Substitutions in a minibinder against a Rhodomicrobium photosynthetic complex assembly protein

Target: MARRPDLPDYLQDGFILPYSRTEVPRFHVLAFISAATFAAWLTWGYELLSITAILAGCSAYYFFPFTESRPRLGANQYGLFIDGLGLIAWRSIGELTFVSFSVRTLDMEELHIKLREPLGRALIADWRRLPIWRLLMRLPWKMGHDGIIRINLQPFEPPGEEIAKTMERMWKFYR

Starting binder, 75 residues: QYYRYLKNLPNPAEAIMAMIFVAWENGASYSPKEYVEEMLSNPEKYQDALRRYREYRRAEENPFLYFFYFFFRRR

A model of the two together, with the target as the first chain:
């Protein structure tokens, strides 16, 4: 990380985060279930087994990115990097809000980004041209009708609150 | 200070992304200061990183190349 004594480490060099390695078994379990139920369907012919195999297989495909060790989220002097979206300029960000949200037993940690300008102008590097087969995989971001970009912070190893605080400090420093 | 050098490069946005991805592919940490310093001081390594990044981006458009690239290059 950054090495200047008058600046926090994360402000000088930036940071890059892949998905947590603890999420990898989710893909493997679903893939195993899909293969096992497919083999059982070939042996006994129960149609529910084929439906189960297809659903588990589709779910495994969605979680395939957890097996990839590549950059998913990051930040540097120029902006905020999001896999599948690109590099958003700090000056184009109007609000950066951490939202923690629980539904039943599910904890959701999201970073909400509200832009001052249309997304096409906010992106220094535009990565939005994804083929349909990539769009069916899990992405770390989504955009609602309100134009707010929501980043799912849950699959990363550092606590989402710490990620969001770091991003907010960088945004205030570089904007 | 390193980001000032990046501003002097052609296509600085692409250069920033190339450095991030190539550093990650070569096993550098998510803040690879020493790797960035080496690429800034060695134009040949910088141009190689840019080519590899561009090939990576082009490969993501083809499903056969995408799965080949990620299965055989990641570990």
């Amino acid at each position: 990380m950054a090495r200047r004594p008058d600046l926090p480490d994360y402000l000088q060099d930036g940071f890059i985060l892949p998905y947590s390695r603890t999420e990898v078994p989710r893909f493997h379990v679903l893939a195993f279930i899909s293969a096992a139920t497919f083999a059982a369907w070939l042996t006994w012919g129960y149609e529910l087994l084929s439906i189960t195999a297809i659903l588990a297989g589709c779910s495994a495909y969605y979680f395939f990115p957890f097996t990839e060790s590549r950059p998913r989220l990051g930040a540097n002097q120029y902006g905020l990097f999001i896999d599948g979206l690109g590099l958003i300029a700090w000056r184009s960000i109007g609000e950066l809000t951490f939202v923690s949200f629980s539904v039943r037993t599910l904890d959701m940690e999201e970073l909400h980004i509200k832009l001052r300008e249309p997304l096409g102008r906010a992106l220094i590097a535009d990565w939005r041209r994804l083929p349909i087969w990539r769009l069916l995989m899990r992405l770390p971001w989504k955009m609602g009708h309100d134009g707010i970009i929501r980043i799912n912070l849950q699959p990363f190893e550092p606590p989402g609150e710490e990620i969001a605080k770091t991003m907010e400090r960088m945004w205030k420093f570089y904007r | 200070q390193y980001y000032r050098y990046l501003k002097n490069l052609p296509n600085p946005a692409e250069a920033i992304m190339a450095m991030i991805f190539v550093a990650w592919e070569n096993g550098a940490s998510y803040s690879p200061k020493e790797y960035v310093e080496e690429m800034l001081s060695n134009p040949e390594k910088y141009q190689d990183a840019l080519r590899r990044y561009r090939e990576y981006r082009r490969a993501e458009e083809n499903p056969f190349l995408y799965f080949f690239y990620f299965f055989f290059r990641r570990r």

The site combined a largely nonpolar strand surface (target Ile16, Phe81, Leu87, Ile124 and Ala125), loops bearing Arg70, Tyr78 and Trp127, and a helical patch around Phe64 and Trp133. All structures and changes in binding described here were predicted, not measured. Each variant was compared with the parent sequence, the best binder up to that point.

Y53F + P63A was predicted to diminish binding. Binder Tyr53 in helix 4 had hydrogen-bonded to target Trp127, which phenylalanine's ring cannot do through a hydroxyl, and binder Pro63 had rested against target Trp133. The variant could not be placed reliably, leaving the cause unresolved.

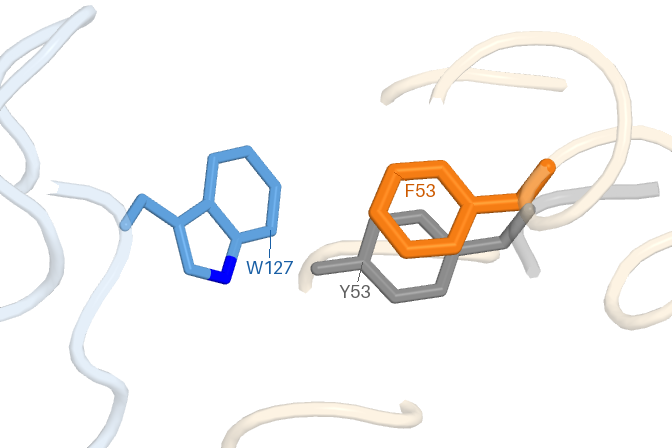
Y53F beside target Trp127, with the old side chain gray, the new one orange and target residues blue. These views use one predicted model apiece and draw its polar contacts as dashes; only those that persist from model to model count as bonds in the text.

With S31M + R74Q, the modelled interface improved. Binder loop residue Ser31 had only grazed target Asp13, whereas the longer, nonpolar methionine reached target Gly14, Ile16 and Asn76 and made a backbone hydrogen bond with Gly14. Binder Gln74 bonded to the backbone of target Thr67, where arginine had no steady partner. Both were carried forward.

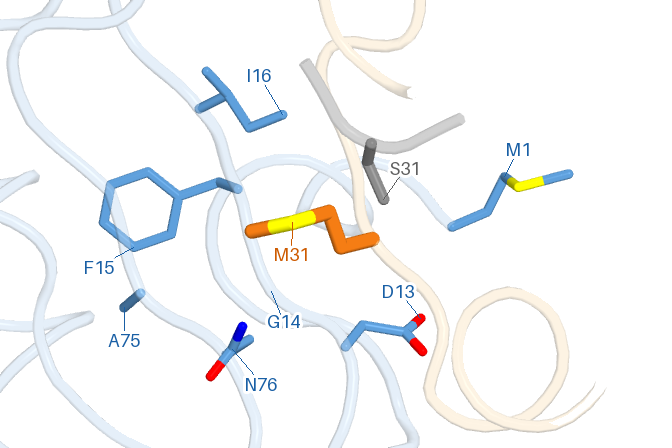
S31M near target Gly14, Ile16 and Asn76.

Y2P + Y56F was predicted to boost binding and became the parent sequence. Binder Pro2 brushed target Tyr78, and Phe56 lightly touched target Arg70 and Trp127; neither tyrosine had held a steady contact in the preceding model. Such faint contacts did not explain the gain.

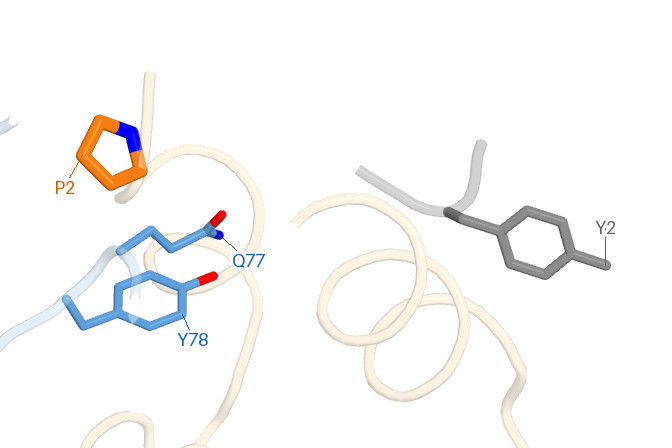
Y2P near target Gln77 and Tyr78, with the old binder overlaid on the new pose.

The modelled interface deteriorated with P2F + E61R + P63F. The phenylalanines met the same partners as the prolines, target Tyr78 and Trp133. Charge reversal at binder position 61 in helix 4 removed a salt bridge to target Arg129, and neighbouring Glu60 lost its bridge to target Arg134, suggesting an electrostatic cost.

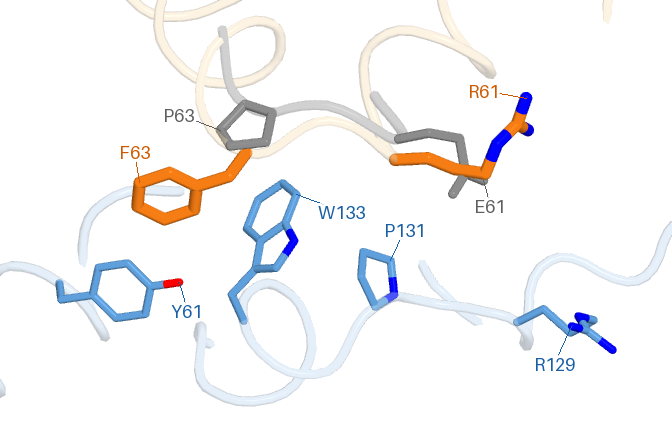
E61R and P63F near target Arg129, Pro131 and Trp133.

E60D + Q74R left predicted binding essentially unchanged and was not kept. The shorter acid at binder position 60 preserved salt bridges to target Arg70 and Arg134 but lost contact with target Pro131 and Trp133. Neither residue at binder position 74 engaged the target steadily.

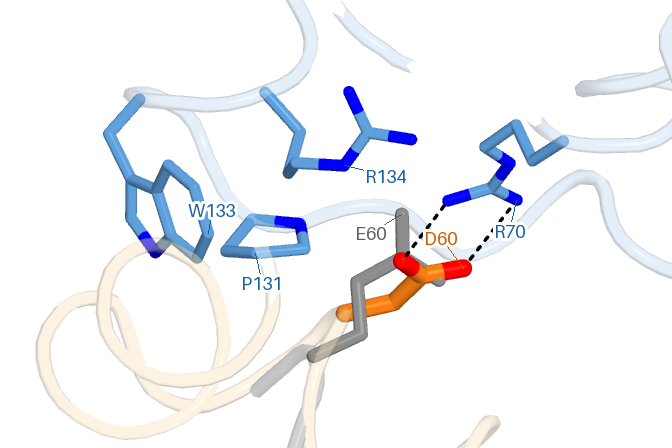
E60D with target Arg70, Pro131, Trp133 and Arg134.

K33E + E60D also made little predicted difference, and the parent sequence stood. Binder position 33 in helix 3 traded target Gln77 for Met1, while binder Asp60 again bridged both target arginines.

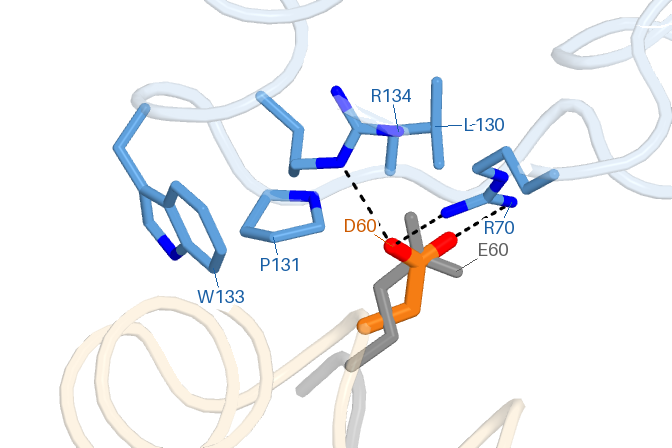
E60D near target Arg70 and Arg134.

A28L + E60D + R75H improved the modelled interface and was adopted. Binder Asp60 added a backbone hydrogen bond with target Arg134 to its salt bridges, and binder Tyr30 gained contact with target Asp13. Binder Leu28 only skimmed target Ile16, as alanine had, and His75 lost arginine's slight contact with target Ser69. Because E60D had appeared in neutral variants, it could not be credited alone.

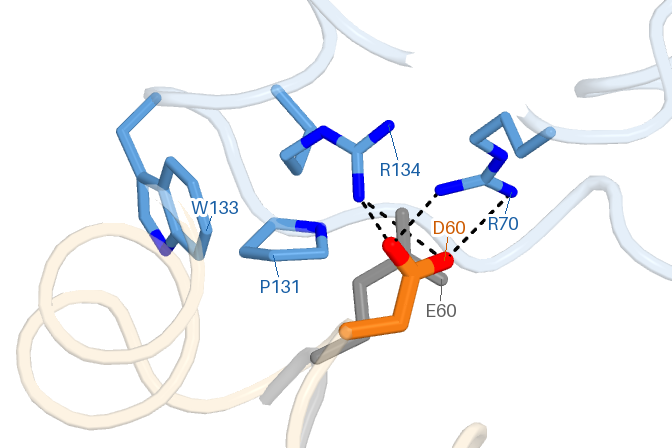
E60D alongside target Arg70, Trp133 and Arg134.

Y3V + F67Q was predicted to diminish binding sharply. Binder Tyr3 had stacked against target Tyr78 and bonded to its backbone; valine did neither. In helix 5, binder Phe67 had covered target Phe64, Trp133 and Met137, but polar glutamine retained only Phe64, and adjacent binder Tyr66 lost contacts too. Both sites probably suited aromatic rings.

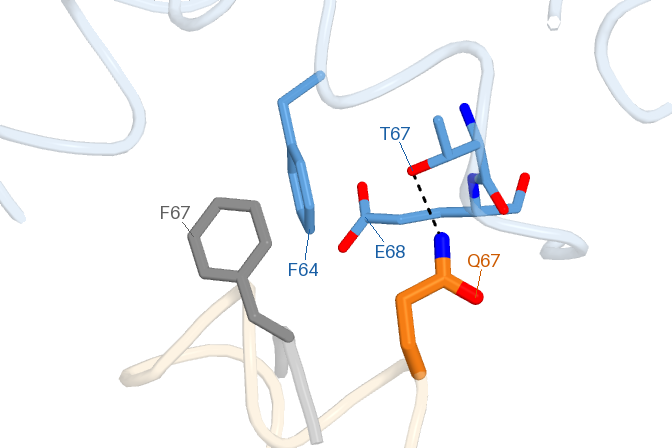
F67Q near target Phe64, Thr67 and Glu68, with the old binder overlaid on the new pose.

Predicted binding rose with K33E + M39I, the next parent sequence. Binder position 33 gave up a backbone hydrogen bond with target Asp13 for a glancing contact with Gln77, position 39 had no steady partner either way, and binder Tyr30 gained target Gly14. These changes offered no clear explanation, and K33E had earlier been part of a neutral variant.

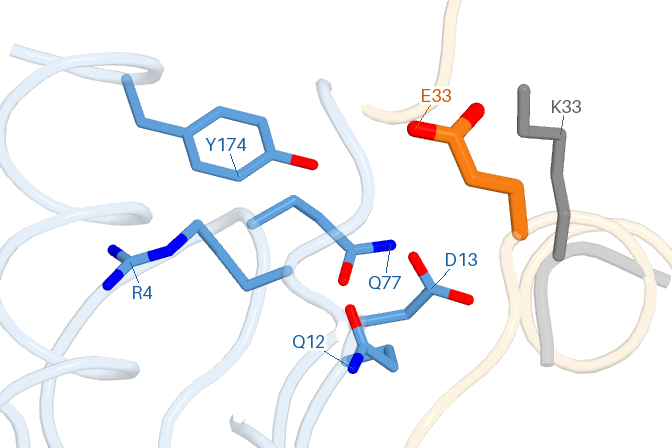
K33E near target Asp13 and Gln77.

E33Y + F70L caused a large deterioration in the modelled interface. Binder Tyr33 made new contacts with target Met1, Ala2 and Asp13, but Leu70 in helix 5 lost phenylalanine's hold on target Phe64 and Thr67. Contacts at the target's N-terminus may have been a poor exchange for that aromatic packing.

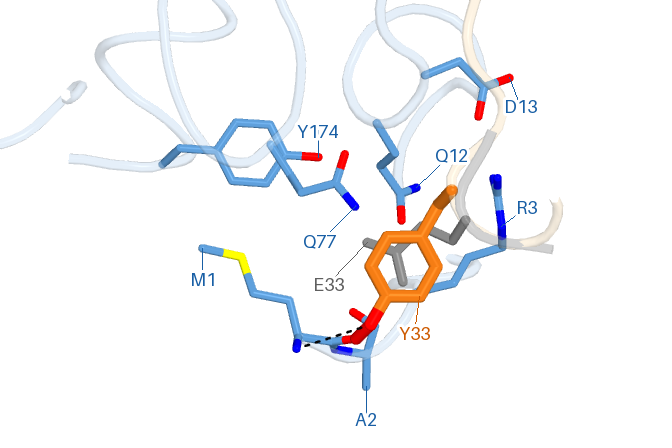
E33Y near target Met1, Ala2, Asp13 and Gln77.

M17D + I20D + M31E was predicted to diminish binding greatly, and no dependable pose emerged. In helix 2, binder Met17 had lain among target Phe81, Leu87, Ala125 and Trp127, and Ile20 against target Ile16; binder Met31 had met target Asn76 and Tyr78. Burying carboxylates on this mostly nonpolar surface was probably costly.

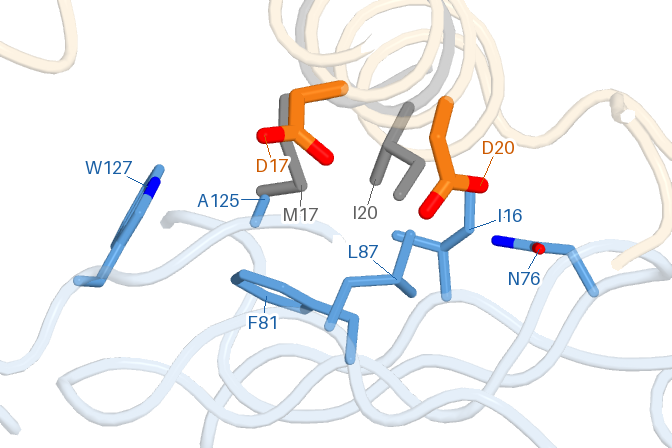
M17D and I20D near target Ile16, Phe81, Leu87 and Trp127, with the variant overlaid on the earlier pose.

The modelled interface deteriorated markedly with L6Q + A23R. Polar Gln6 in binder helix 1 lost leucine's contact with target Tyr78. Binder Arg23, replacing an alanine that grazed target Ile16, reached target Gly14 and Phe15 and the Asp13 backbone, but binder Tyr30 lost target Gly14, perhaps through crowding.

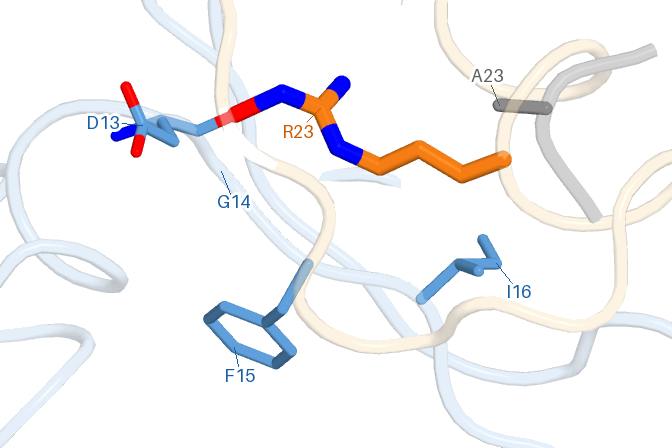
A23R beside target Asp13, Gly14, Phe15 and Ile16.

M19Y + I20F + Y30L lowered predicted binding substantially. Binder Tyr19 met target Tyr78 more fully than methionine had, and Phe20 extended beyond target Ile16 to Gly74, Ala75, Asn76 and Phe81. However, binder position 30 shifted from target Asp13, Gly14 and Phe15 to Asp6, Leu7 and Pro8, and Met31 lost its partners. Added bulk or the missing tyrosine may have unsettled the binder loop.

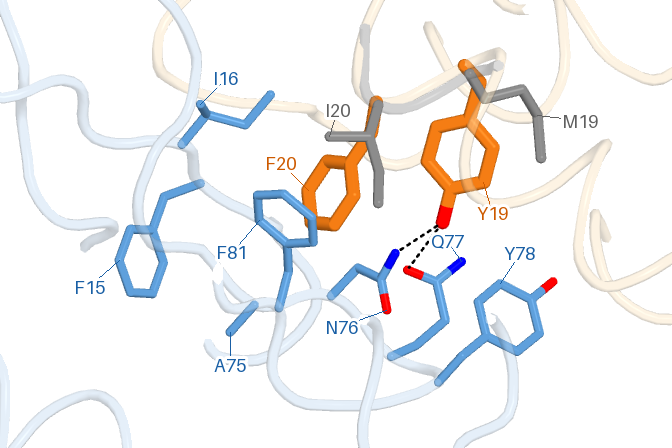
I20F and M19Y near target Ile16, Asn76, Tyr78 and Phe81.

Y3S + A13W was predicted to diminish binding. Binder Ser3 scarcely reached target Tyr78, another loss of ring contact there. Binder Ala13 in helix 2 had fitted against target Ile124 and Ala125, whereas tryptophan kept only Ile124, suggesting limited room.

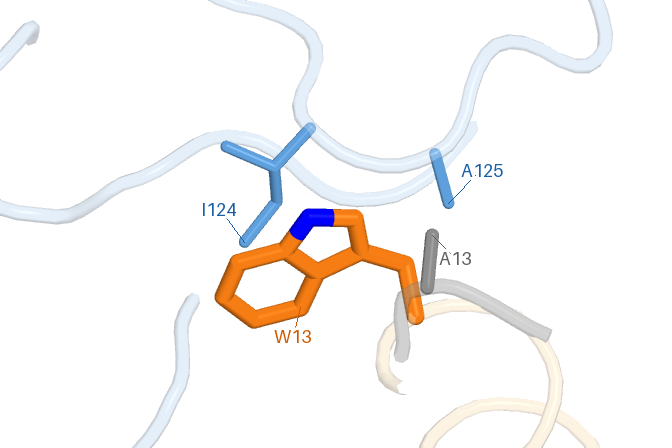
A13W beside target Ile124 and Ala125.

With F21H + F56M, the modelled interface deteriorated. Binder His21 kept phenylalanine's partners, target Pro71, Phe81 and Trp127, but its more polar ring may have suited them less well. Binder position 56 moved from target Arg70 to Trp127, giving up an aromatic ring beside the cation.

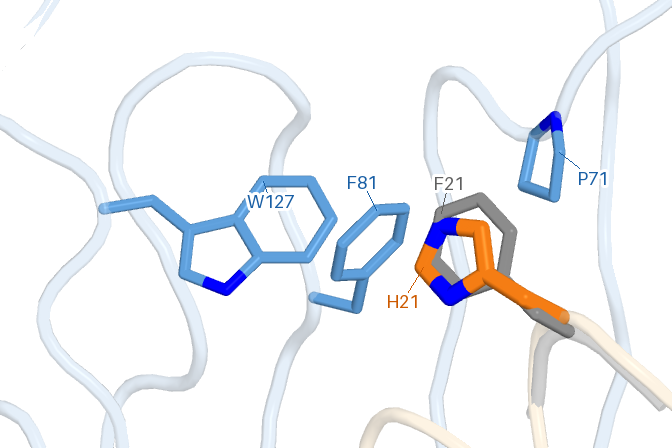
F21H among target Pro71, Phe81 and Trp127.

A steep fall in predicted binding followed A13D + R73N. Binder Asp13 stayed against target Ile124 and Ala125, whose nonpolar side chains could not offset its charge, a plausible penalty. Binder Asn73 lost arginine's marginal contact with target Glu68.

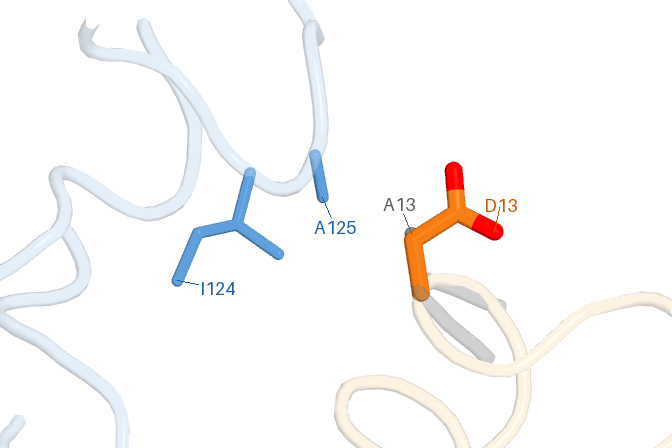
A13D beside target Ile124 and Ala125.

S29I + R57W was predicted to diminish binding severely, and the pose became uncertain. Binder Ser29 had paired backbone to backbone with target Ile16, and binder Arg57 had lain against target Trp127. Either bulkier replacement might have obstructed the fit.

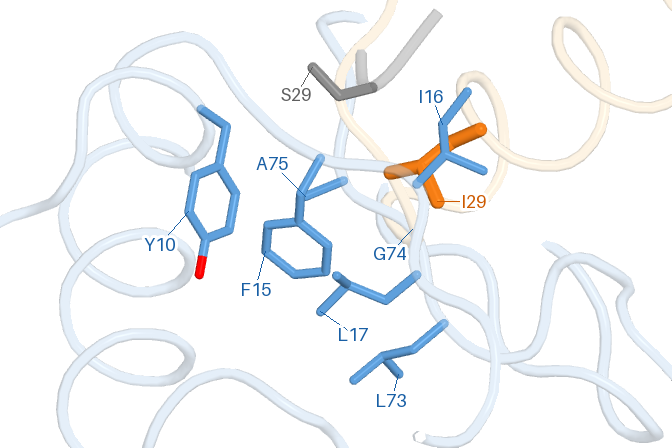
S29I near target Phe15 and Ile16, with the variant overlaid on the earlier pose.

L28R + M31L + E33D left the modelled interface far poorer. Binder Arg28 lost leucine's light touch on target Ile16. Branched Leu31 bonded to the target Asp13 backbone but lacked methionine's contacts with target Asn76 and Tyr78, which binder Asp33's new hydrogen bond to target Gln77 apparently did not make up for.

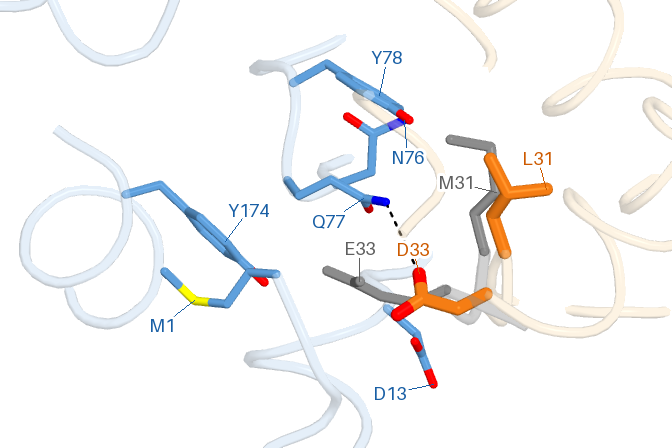
M31L and E33D near target Asp13, Asn76, Gln77 and Tyr78.

The best design carried Y2P + A28L + S31M + K33E + M39I + Y56F + E60D + R74Q + R75H. It had a confidently modelled interface and was predicted to bind far better than the starting binder.

Final binder: QPYRYLKNLPNPAEAIMAMIFVAWENGLSYMPEEYVEEILSNPEKYQDALRRYREFRRADENPFLYFFYFFFRQH

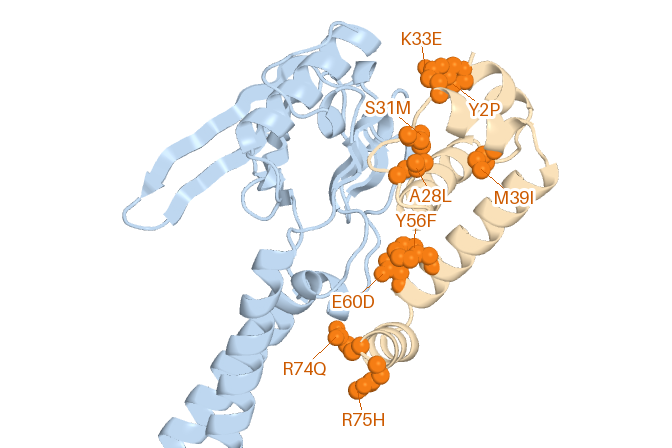
The final complex, with the target pale blue, the binder pale orange and side chains differing from the start as orange spheres.

Although no substitution was tested alone, the predictions favored a broad nonpolar face. On the binder, this meant small, uncharged Ala13 against target Ile124 and Ala125; hydrophobic Met17, Ile20 and Phe21 over the strand surface; and Tyr3 and Leu6 against target Tyr78. They also favored binder Ser29, Tyr30 and Met31 along target residues 13 to 16, Asn76 and Tyr78; binder Tyr53 and Arg57 at target Trp127; and aromatic binder residues 66, 67 and 70 around target Phe64. Acids at binder positions 60 and 61 suited the target's Arg70, Arg134 and Arg129. The predictions disfavored charge on the nonpolar face, extra bulk at binder positions 13, 20, 23 and 29, and trading contacting aromatic rings for smaller or more polar side chains.